# Substitutions in a minibinder against a rhodanese domain-containing protein

Target, a rhodanese domain-containing protein from the 50 kb inversion clade: MEGTEFHQDVVTVDVRAAKDLLGSAGYRYLDVRSVEEFNKSHVENAHNVPYMFITEAGRVKNPDFVAQVLAICKSEDHLVVACNSGGRSFRASVDLIDSGFKHIVNMGGGYSAWVDAGFAGNKPAEDLKTSCKFRP

Starting binder, 78 residues: EEERRKREMIEAARKLSPEEQLDAEDRALFEMAKRYQAAKSREEARKVMEWMMEQFPFVSREIVMEFYRVRLRYLASQ

A model of the two together, with the target as the first chain:
Amino acid sequence: MEGTEFHQDVVTVDVRAAKDLLGSAGYRYLDVRSVEEFNKSHVENAHNVPYMFITEAGRVKNPDFVAQVLAICKSEDHLVVACNSGGRSFRASVDLIDSGFKHIVNMGGGYSAWVDAGFAGNKPAEDLKTSCKFRP
Amino acid sequence: EEERRKREMIEAARKLSPEEQLDAEDRALFEMAKRYQAAKSREEARKVMEWMMEQFPFVSREIVMEFYRVRLRYLASQ
Repeated sequence: MEGTEFHQDVVTVDVRAAKDLLGSAGYRYLDVRSVEEFNKSHVENAHNVPYMFITEAGRVKNPDFVAQVLAICKSEDHLVVACNSGGRSFRASVDLIDSGFKHIVNMGGGYSAWVDAGFAGNKPAEDLKTSCKFRP
Repeated sequence: EEERRKREMIEAARKLSPEEQLDAEDRALFEMAKRYQAAKSREEARKVMEWMMEQFPFVSREIVMEFYRVRLRYLASQ
């Protein structure tokens, strides 16, 4: 049951702050981009739960989003929520907070900014993953 | 002339693929979220909503109103 009594603002951090949270504060990376976007390139050890699906009829919100996140983590867990540019992850962050998640931060600028900052780095050692250049 | 510009933006957006529309919306919504986060009153939040509808007419009204209601809910809790 989503609680309307929970009136927290969405905390947005830049990619450097997000990297620090992931590295030393035990935050997990929740990638809310489509499966297609995720499979092309993603942050190492990220979990993917799409917030939106792309269909022949257009874009549709994932009706099971919160349930799918709860299948892989608890509402007490610390999550960096990210999409490609920050919009979907902001919406996803609101939905998670309204559902009782306590430790949500939205990564501003998204995966695009993460790559621009050089955190994806040079070529990864594992060649099974697909590299994806950011878009301007 | 601004009405012509808005109609042209909506028409151009309709020609984008669903993925391209999602990406364009993603960027527009993040710009809106930043402005809502700075809005400290109901009047400032309403101005952000109006600005968003002028600047990004291709973003659905329902989504813009969703962000507006979230900000109003937060402000009421302060």

The binder met the site with two helices. Helix 2 ran from target I54 and R59 across the S85–R88 segment, where binder D26 hydrogen-bonded to the backbone and formed a salt bridge with target R88. Helix 4 covered target F90, R91 and V94 and reached the target's H7–D9 loop.

All structures and binding effects were computed with a model rather than measured. Each mutant was compared with the template, the best design up to that point. Residues belong to the binder unless marked as the target's.

## 1. Position 25

Predicted binding verdict, E to Q at position 25: worsened. The salt bridge with target R59 became a hydrogen bond, and hydrogen bonds to target D9 and H7 were lost elsewhere. The two side chains are similar in size, so the negative charge probably mattered.

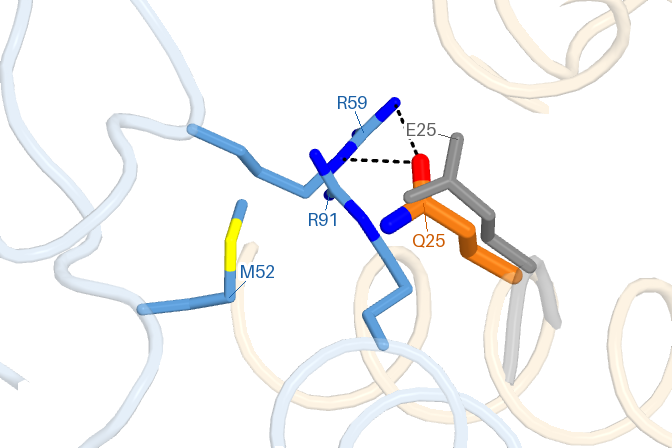
E to Q at position 25 near target M52, R59 and R91, with the old side chain gray, the new one orange and target residues blue. Dashes in these pictures mark polar contacts in a single prediction; the text counts only contacts that most of the models share.

## 2. Position 33

Expected effect on affinity, A to V at position 33: strongly beneficial. Both residues rested against target F90, but valine's extra methyl groups probably filled the space beside the ring better. Nearby, F30 gained contact with target S85, although Q37 lost its hydrogen bond to target D9. This mutant became the template.

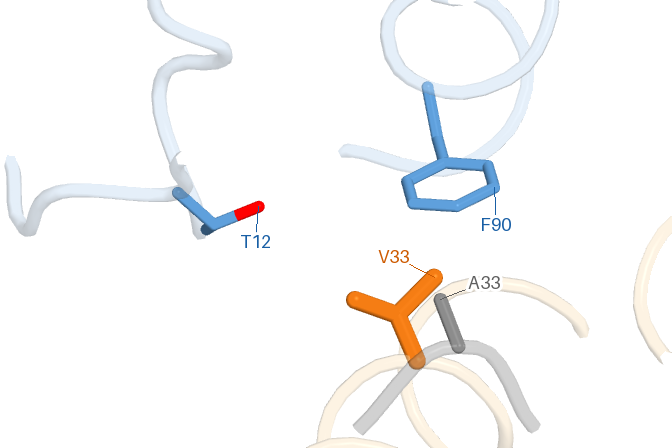
A to V at position 33, with target T12 and F90.

## 3. Positions 23, 25 and 29

In simulations, the mutant with D to T at position 23, E to N at 25 and L to N at 29 was predicted to bind far less favorably than the template. It could not be placed reliably on the target. The old residues had supplied a hydrogen bond to target N84, a salt bridge with target R59 and packing against target G87, any of which may have been missed.

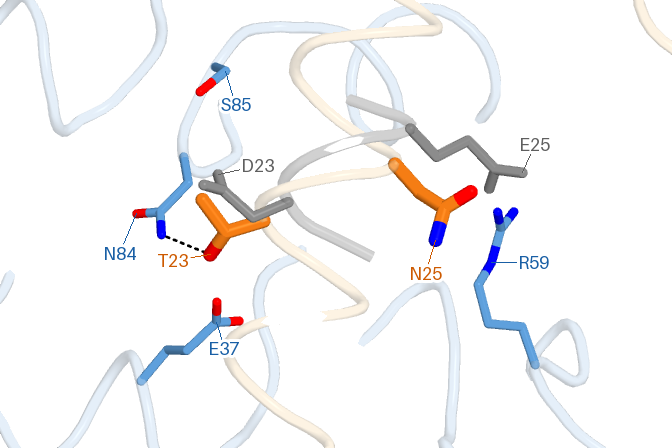
D to T at position 23 and E to N at 25, with target E37, R59, N84 and S85.

## 4. Positions 19, 30 and 33

Modelled binding verdict, E to R at position 19, F to M at 30 and V to G at 33: much worse. No dependable binding geometry emerged. In the template, E19 paired with target K40, and F30 covered target T12, S85, G86 and G108. Glycine removed the side chain facing target F90 and may have loosened the helix, but its share was not isolated.

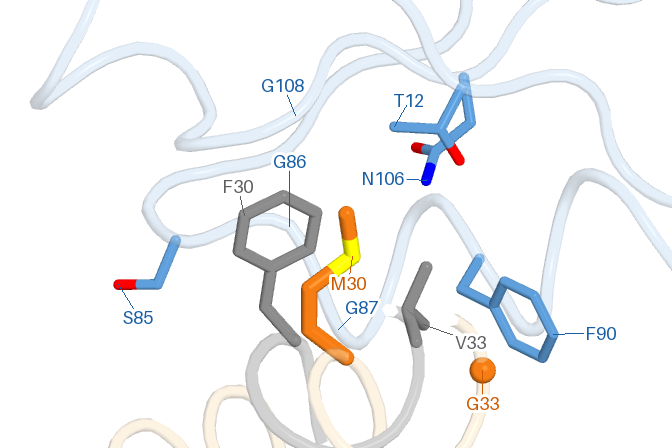
F to M at position 30 and V to G at 33, with target T12, S85, G86, F90 and G108.

## 5. Positions 21, 29 and 30

Predicted effect on affinity, Q to R at position 21, L to F at 29 and F to D at 30: strongly detrimental. R21 put a positive charge beside target R59, where there had been a hydrogen bond, and F29 only grazed target G87. D30 bonded to the backbone of target G109 but lost target T12. Charge repulsion and the missing ring at 30 were both plausible causes.

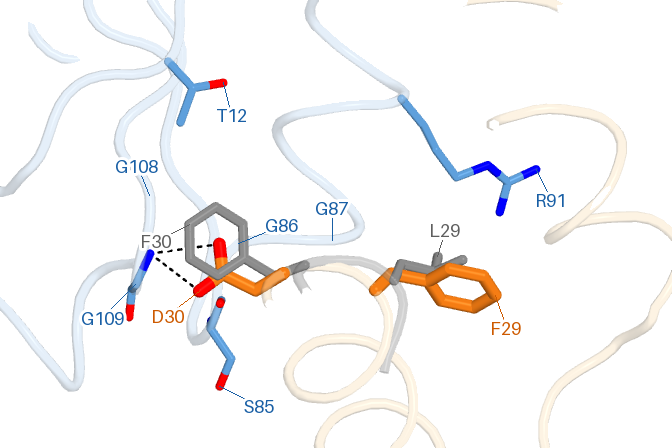
F to D at position 30 and L to F at 29, with target T12, G87, G108 and G109.

## 6. Positions 22, 67 and 74

In the simulated complex, the mutant with L to H at position 22, F to Y at 67 and Y to N at 74 was computed to bind much less favorably than the template. H22 stayed against target M52, I54 and R88 but exchanged target R59 for E37. Y67 kept the same partners, and N74 hydrogen-bonded to target D9 instead of packing against it. Burying more polar groups may have been costly, though the contacts did not identify one cause.

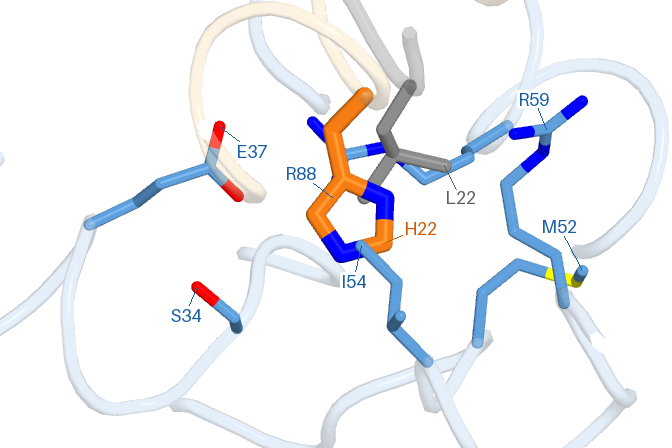
L to H at position 22, with target E37, M52, I54, R59 and R88.

## 7. Positions 12, 19 and 23

Computed binding verdict, A to E at position 12, E to L at 19 and D to Q at 23: improved. L19 gave up a salt bridge with target K40 and settled against target E36, E37 and I54. Q23 hydrogen-bonded to target E37 instead of N84, which it still touched, while E12 made no lasting contact. Removing two acids near target E37 probably eased repulsion. All three substitutions entered the template.

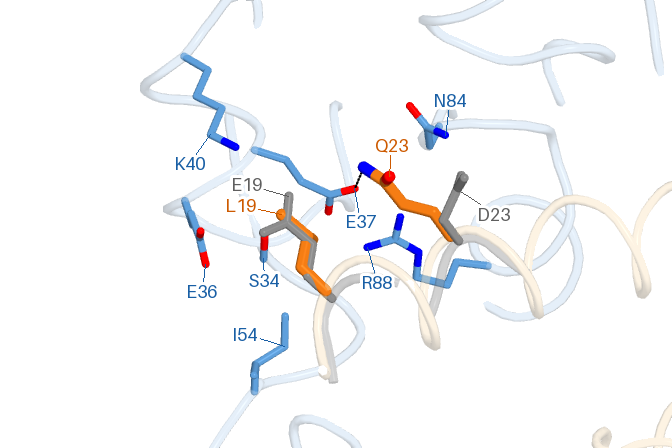
E to L at position 19 and D to Q at 23, with target E36, E37, K40, I54 and N84.

## 8. Positions 24, 55 and 56

Expected effect on affinity, A to V at position 24, Q to N at 55 and F to Y at 56: severely detrimental. The model found no convincing placement for the binder. None of the original residues had touched the target consistently, so the contacts left this result unexplained.

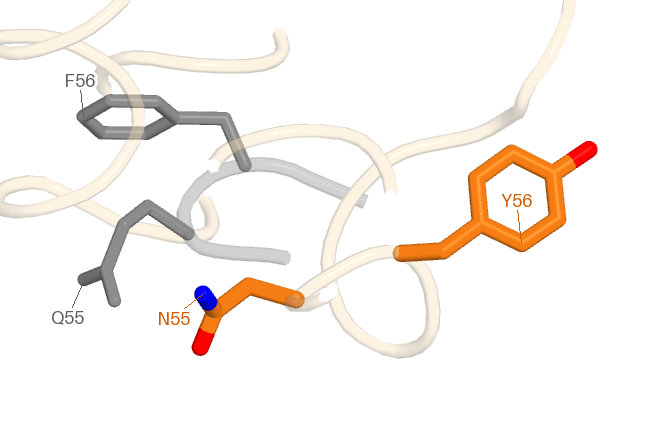
Q to N at position 55 and F to Y at 56, overlaid on the template's pose, with no target residue close enough to draw.

## 9. Positions 14, 23 and 33

In simulations, the mutant with R to K at position 14, Q to L at 23 and V to I at 33 was predicted to bind less favorably than the template. L23 still touched target N84 but could not hydrogen-bond to target E37. I33 stayed on target F90, and position 14 remained out of steady contact. The lost bond was a plausible cause, though a poorer fit of isoleucine was also possible.

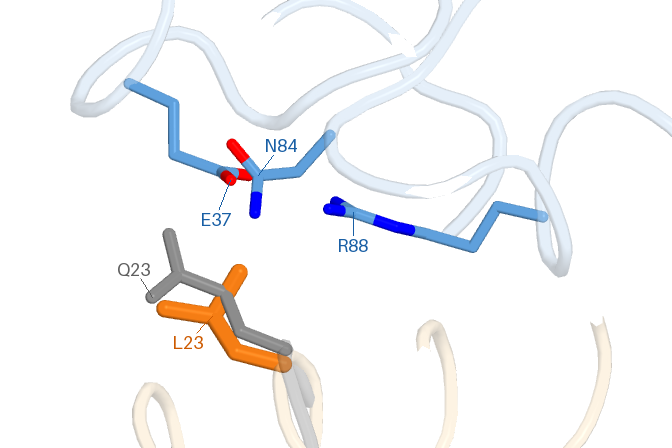
Q to L at position 23, with target E37, N84 and R88.

## 10. Position 6

Predicted binding verdict, K to Q at position 6: about steady. Neither residue made a persistent contact from this part of helix 1, which probably explained the tolerance. The template kept K6.

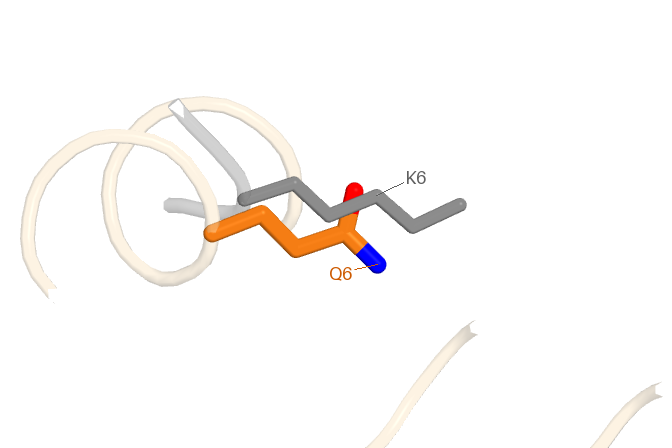
K to Q at position 6, with no target residue near enough to show.

## 11. Positions 24, 27 and 36

Modelled effect on affinity, A to V at position 24, R to M at 27 and Y to Q at 36: beneficial. V24 reached target T130 and F134, and position 27 moved from target S85 to target T130, F134 and R135. Q36 made no steady contact. Helix 1 also joined in, with A13 and L16 against target F134 and E12 paired with target K133.

A nonpolar cluster around target F134 probably supplied the gain, and all three substitutions were carried forward. V24 had also been part of mutant 8, a reminder that a combined result does not judge each member.

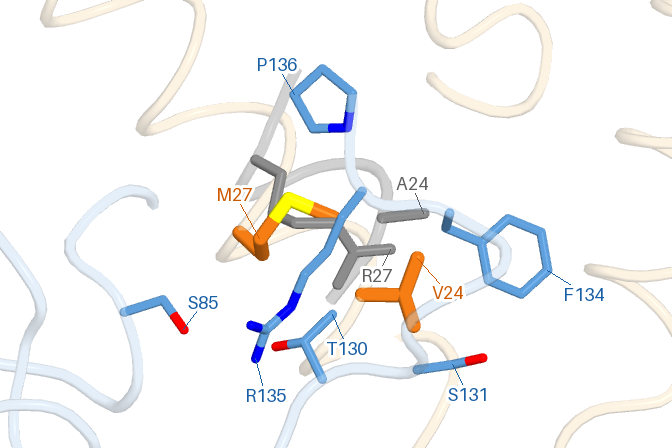
R to M at position 27 and A to V at 24, with target S85, T130, F134 and R135.

## 12. Positions 25, 71 and 73

In the simulated complex, the mutant with E to F at position 25, R to Y at 71 and R to K at 73 was computed to bind far less favorably than the template. Salt bridges with target R59, D9 and D98 disappeared. F25 lay against target M52 and R59, apparently without compensating, and Y71 and K73 had no stable partners. Lysine kept the charge but perhaps lacked arginine's reach.

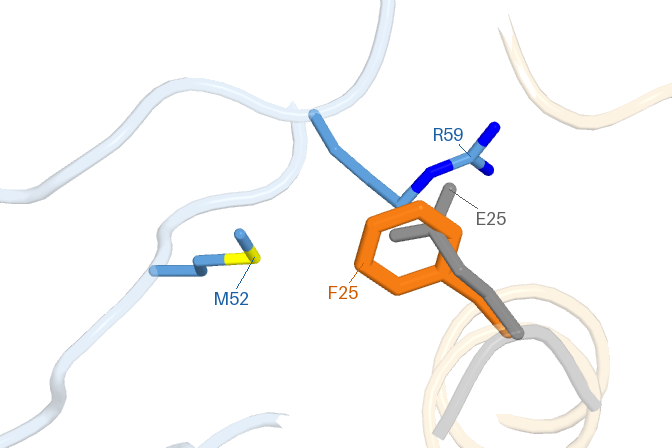
E to F at position 25, with target M52 and R59.

## 13. Positions 12, 71 and 74

Computed binding verdict, E to G at position 12, R to Q at 71 and Y to R at 74: worsened. Positions 12 and 71 lost their salt bridges with target K133 and D9, and Q37 lost hydrogen bonds to target D9 and V10. R74 left target Q8 and formed its own bridge with target D9, which seemingly did not cover the losses.

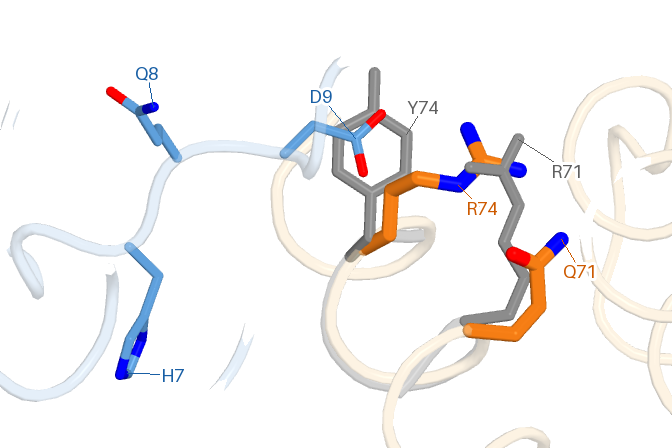
Y to R at position 74 and R to Q at 71, with target H7, Q8 and D9.

## 14. Position 22

Effect on affinity, L to E at position 22: essentially none expected. Glutamate kept leucine's contacts with target M52, I54, R59 and R88 and added salt bridges to both arginines. The cost of burying a charge, along with losses such as the bond from Q21 to target R59, may have cancelled the gain. L22 stayed.

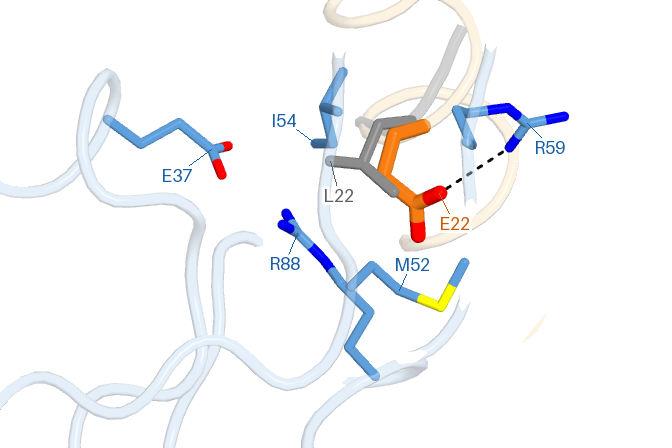
L to E at position 22, with target M52, I54, R59 and R88.

## 15. Position 37

In simulations, the mutant with Q to H at position 37 was predicted to bind about as favorably as the template. Histidine held the hydrogen bond to target D9 but dropped those to target T12 and the backbone of target V10, suggesting that these added little net benefit. Q37 was retained.

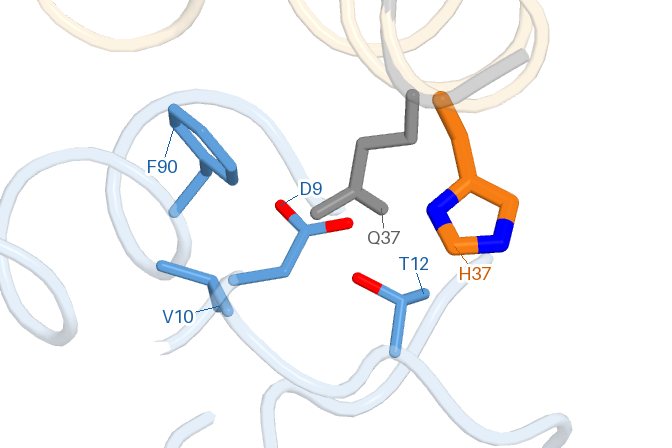
Q to H at position 37, with target D9, V10, T12 and F90.

## 16. Position 33

Predicted binding verdict, V to M at position 33: roughly unchanged. Methionine touched target T12 as well as F90, while F30 and Q37 lost contacts with target T12, and V70 with target F90. The longer side chain seemed to take over its neighbors' contacts without a net gain. V33 stayed.

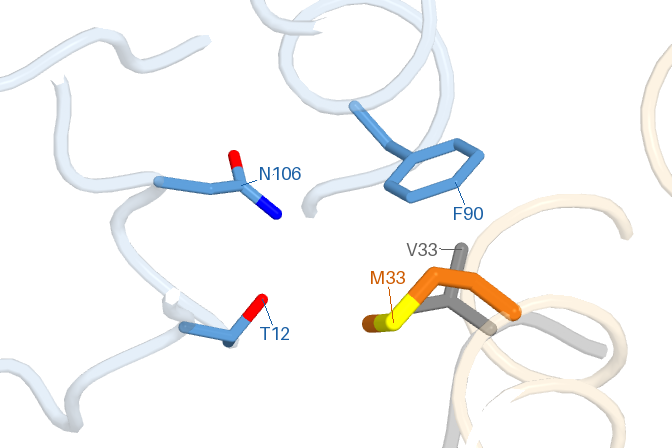
V to M at position 33, with target T12, F90 and N106.

## 17. Positions 26, 27 and 56

Expected effect on affinity, D to P at position 26, M to S at 27 and F to L at 56: strongly detrimental. No reliable complex was obtained. D26 had bonded to the backbone of target N84, S85, G87 and R88 and paired with the last one's charge. Proline cannot supply that network and tends to distort helices. The packing of M27 against target F134 and of F56 against target P136 was also at stake, so the causes could not be separated.

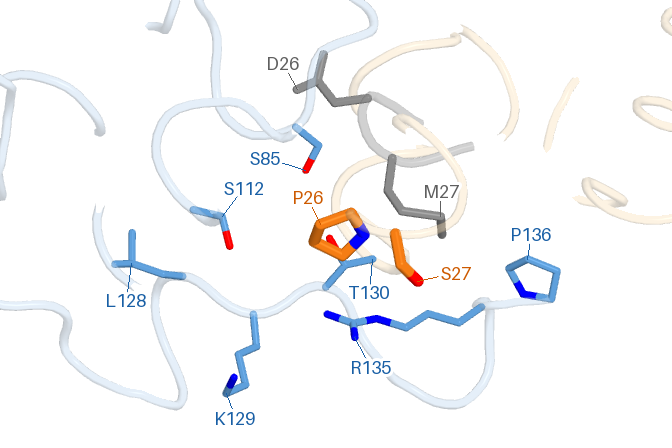
D to P at position 26 and M to S at 27, overlaid on the template's pose, with target S85, T130, R135 and P136.

## The best design

Mutant 11 was the best overall, with far better predicted binding than the start: EEERRKREMIEEARKLSPLEQLQVEDMALFEMVKRQQAAKSREEARKVMEWMMEQFPFVSREIVMEFYRVRLRYLASQ

It carried A to E at position 12, E to L at 19, D to Q at 23, A to V at 24, R to M at 27, A to V at 33 and Y to Q at 36. Its interface was modelled with confidence.

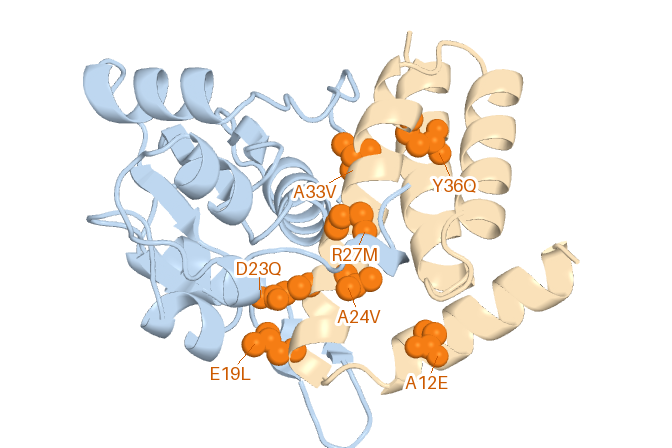
The whole final complex, with the target pale blue, the binder pale orange and side chains that differ from the start as orange spheres.

## What the target wants from a binder

The predictions favored a medium-sized nonpolar residue at position 33 against target F90. Valine gave the only gain traced to a single substitution, and methionine did about as well. Combined substitutions supported a nonpolar residue at 19 and a neutral hydrogen-bond donor at 23 near target E37, plus nonpolar residues at 24 and 27 around target F134.

The favored designs kept D26 bonded to the target's N84–R88 backbone, with aromatic F30 alongside and F67 on target F90 and R91, though none was varied alone. Complementary charges surrounded this core in the best design: acids at 12, 25 and 66 faced target K133, R59 and R91, and arginines at 71 and 73 faced target D9 and D98. Glutamine at 6, glutamate at 22 and histidine at 37 were tolerated.

The predictions disfavored removing the charge at 25. With less certainty, since the substitutions came in groups, they also argued against a positive residue at 21 beside target R59, acids near target E37, loss of the arginine salt bridges on helix 4, and glycine or proline on the binding face of helix 2.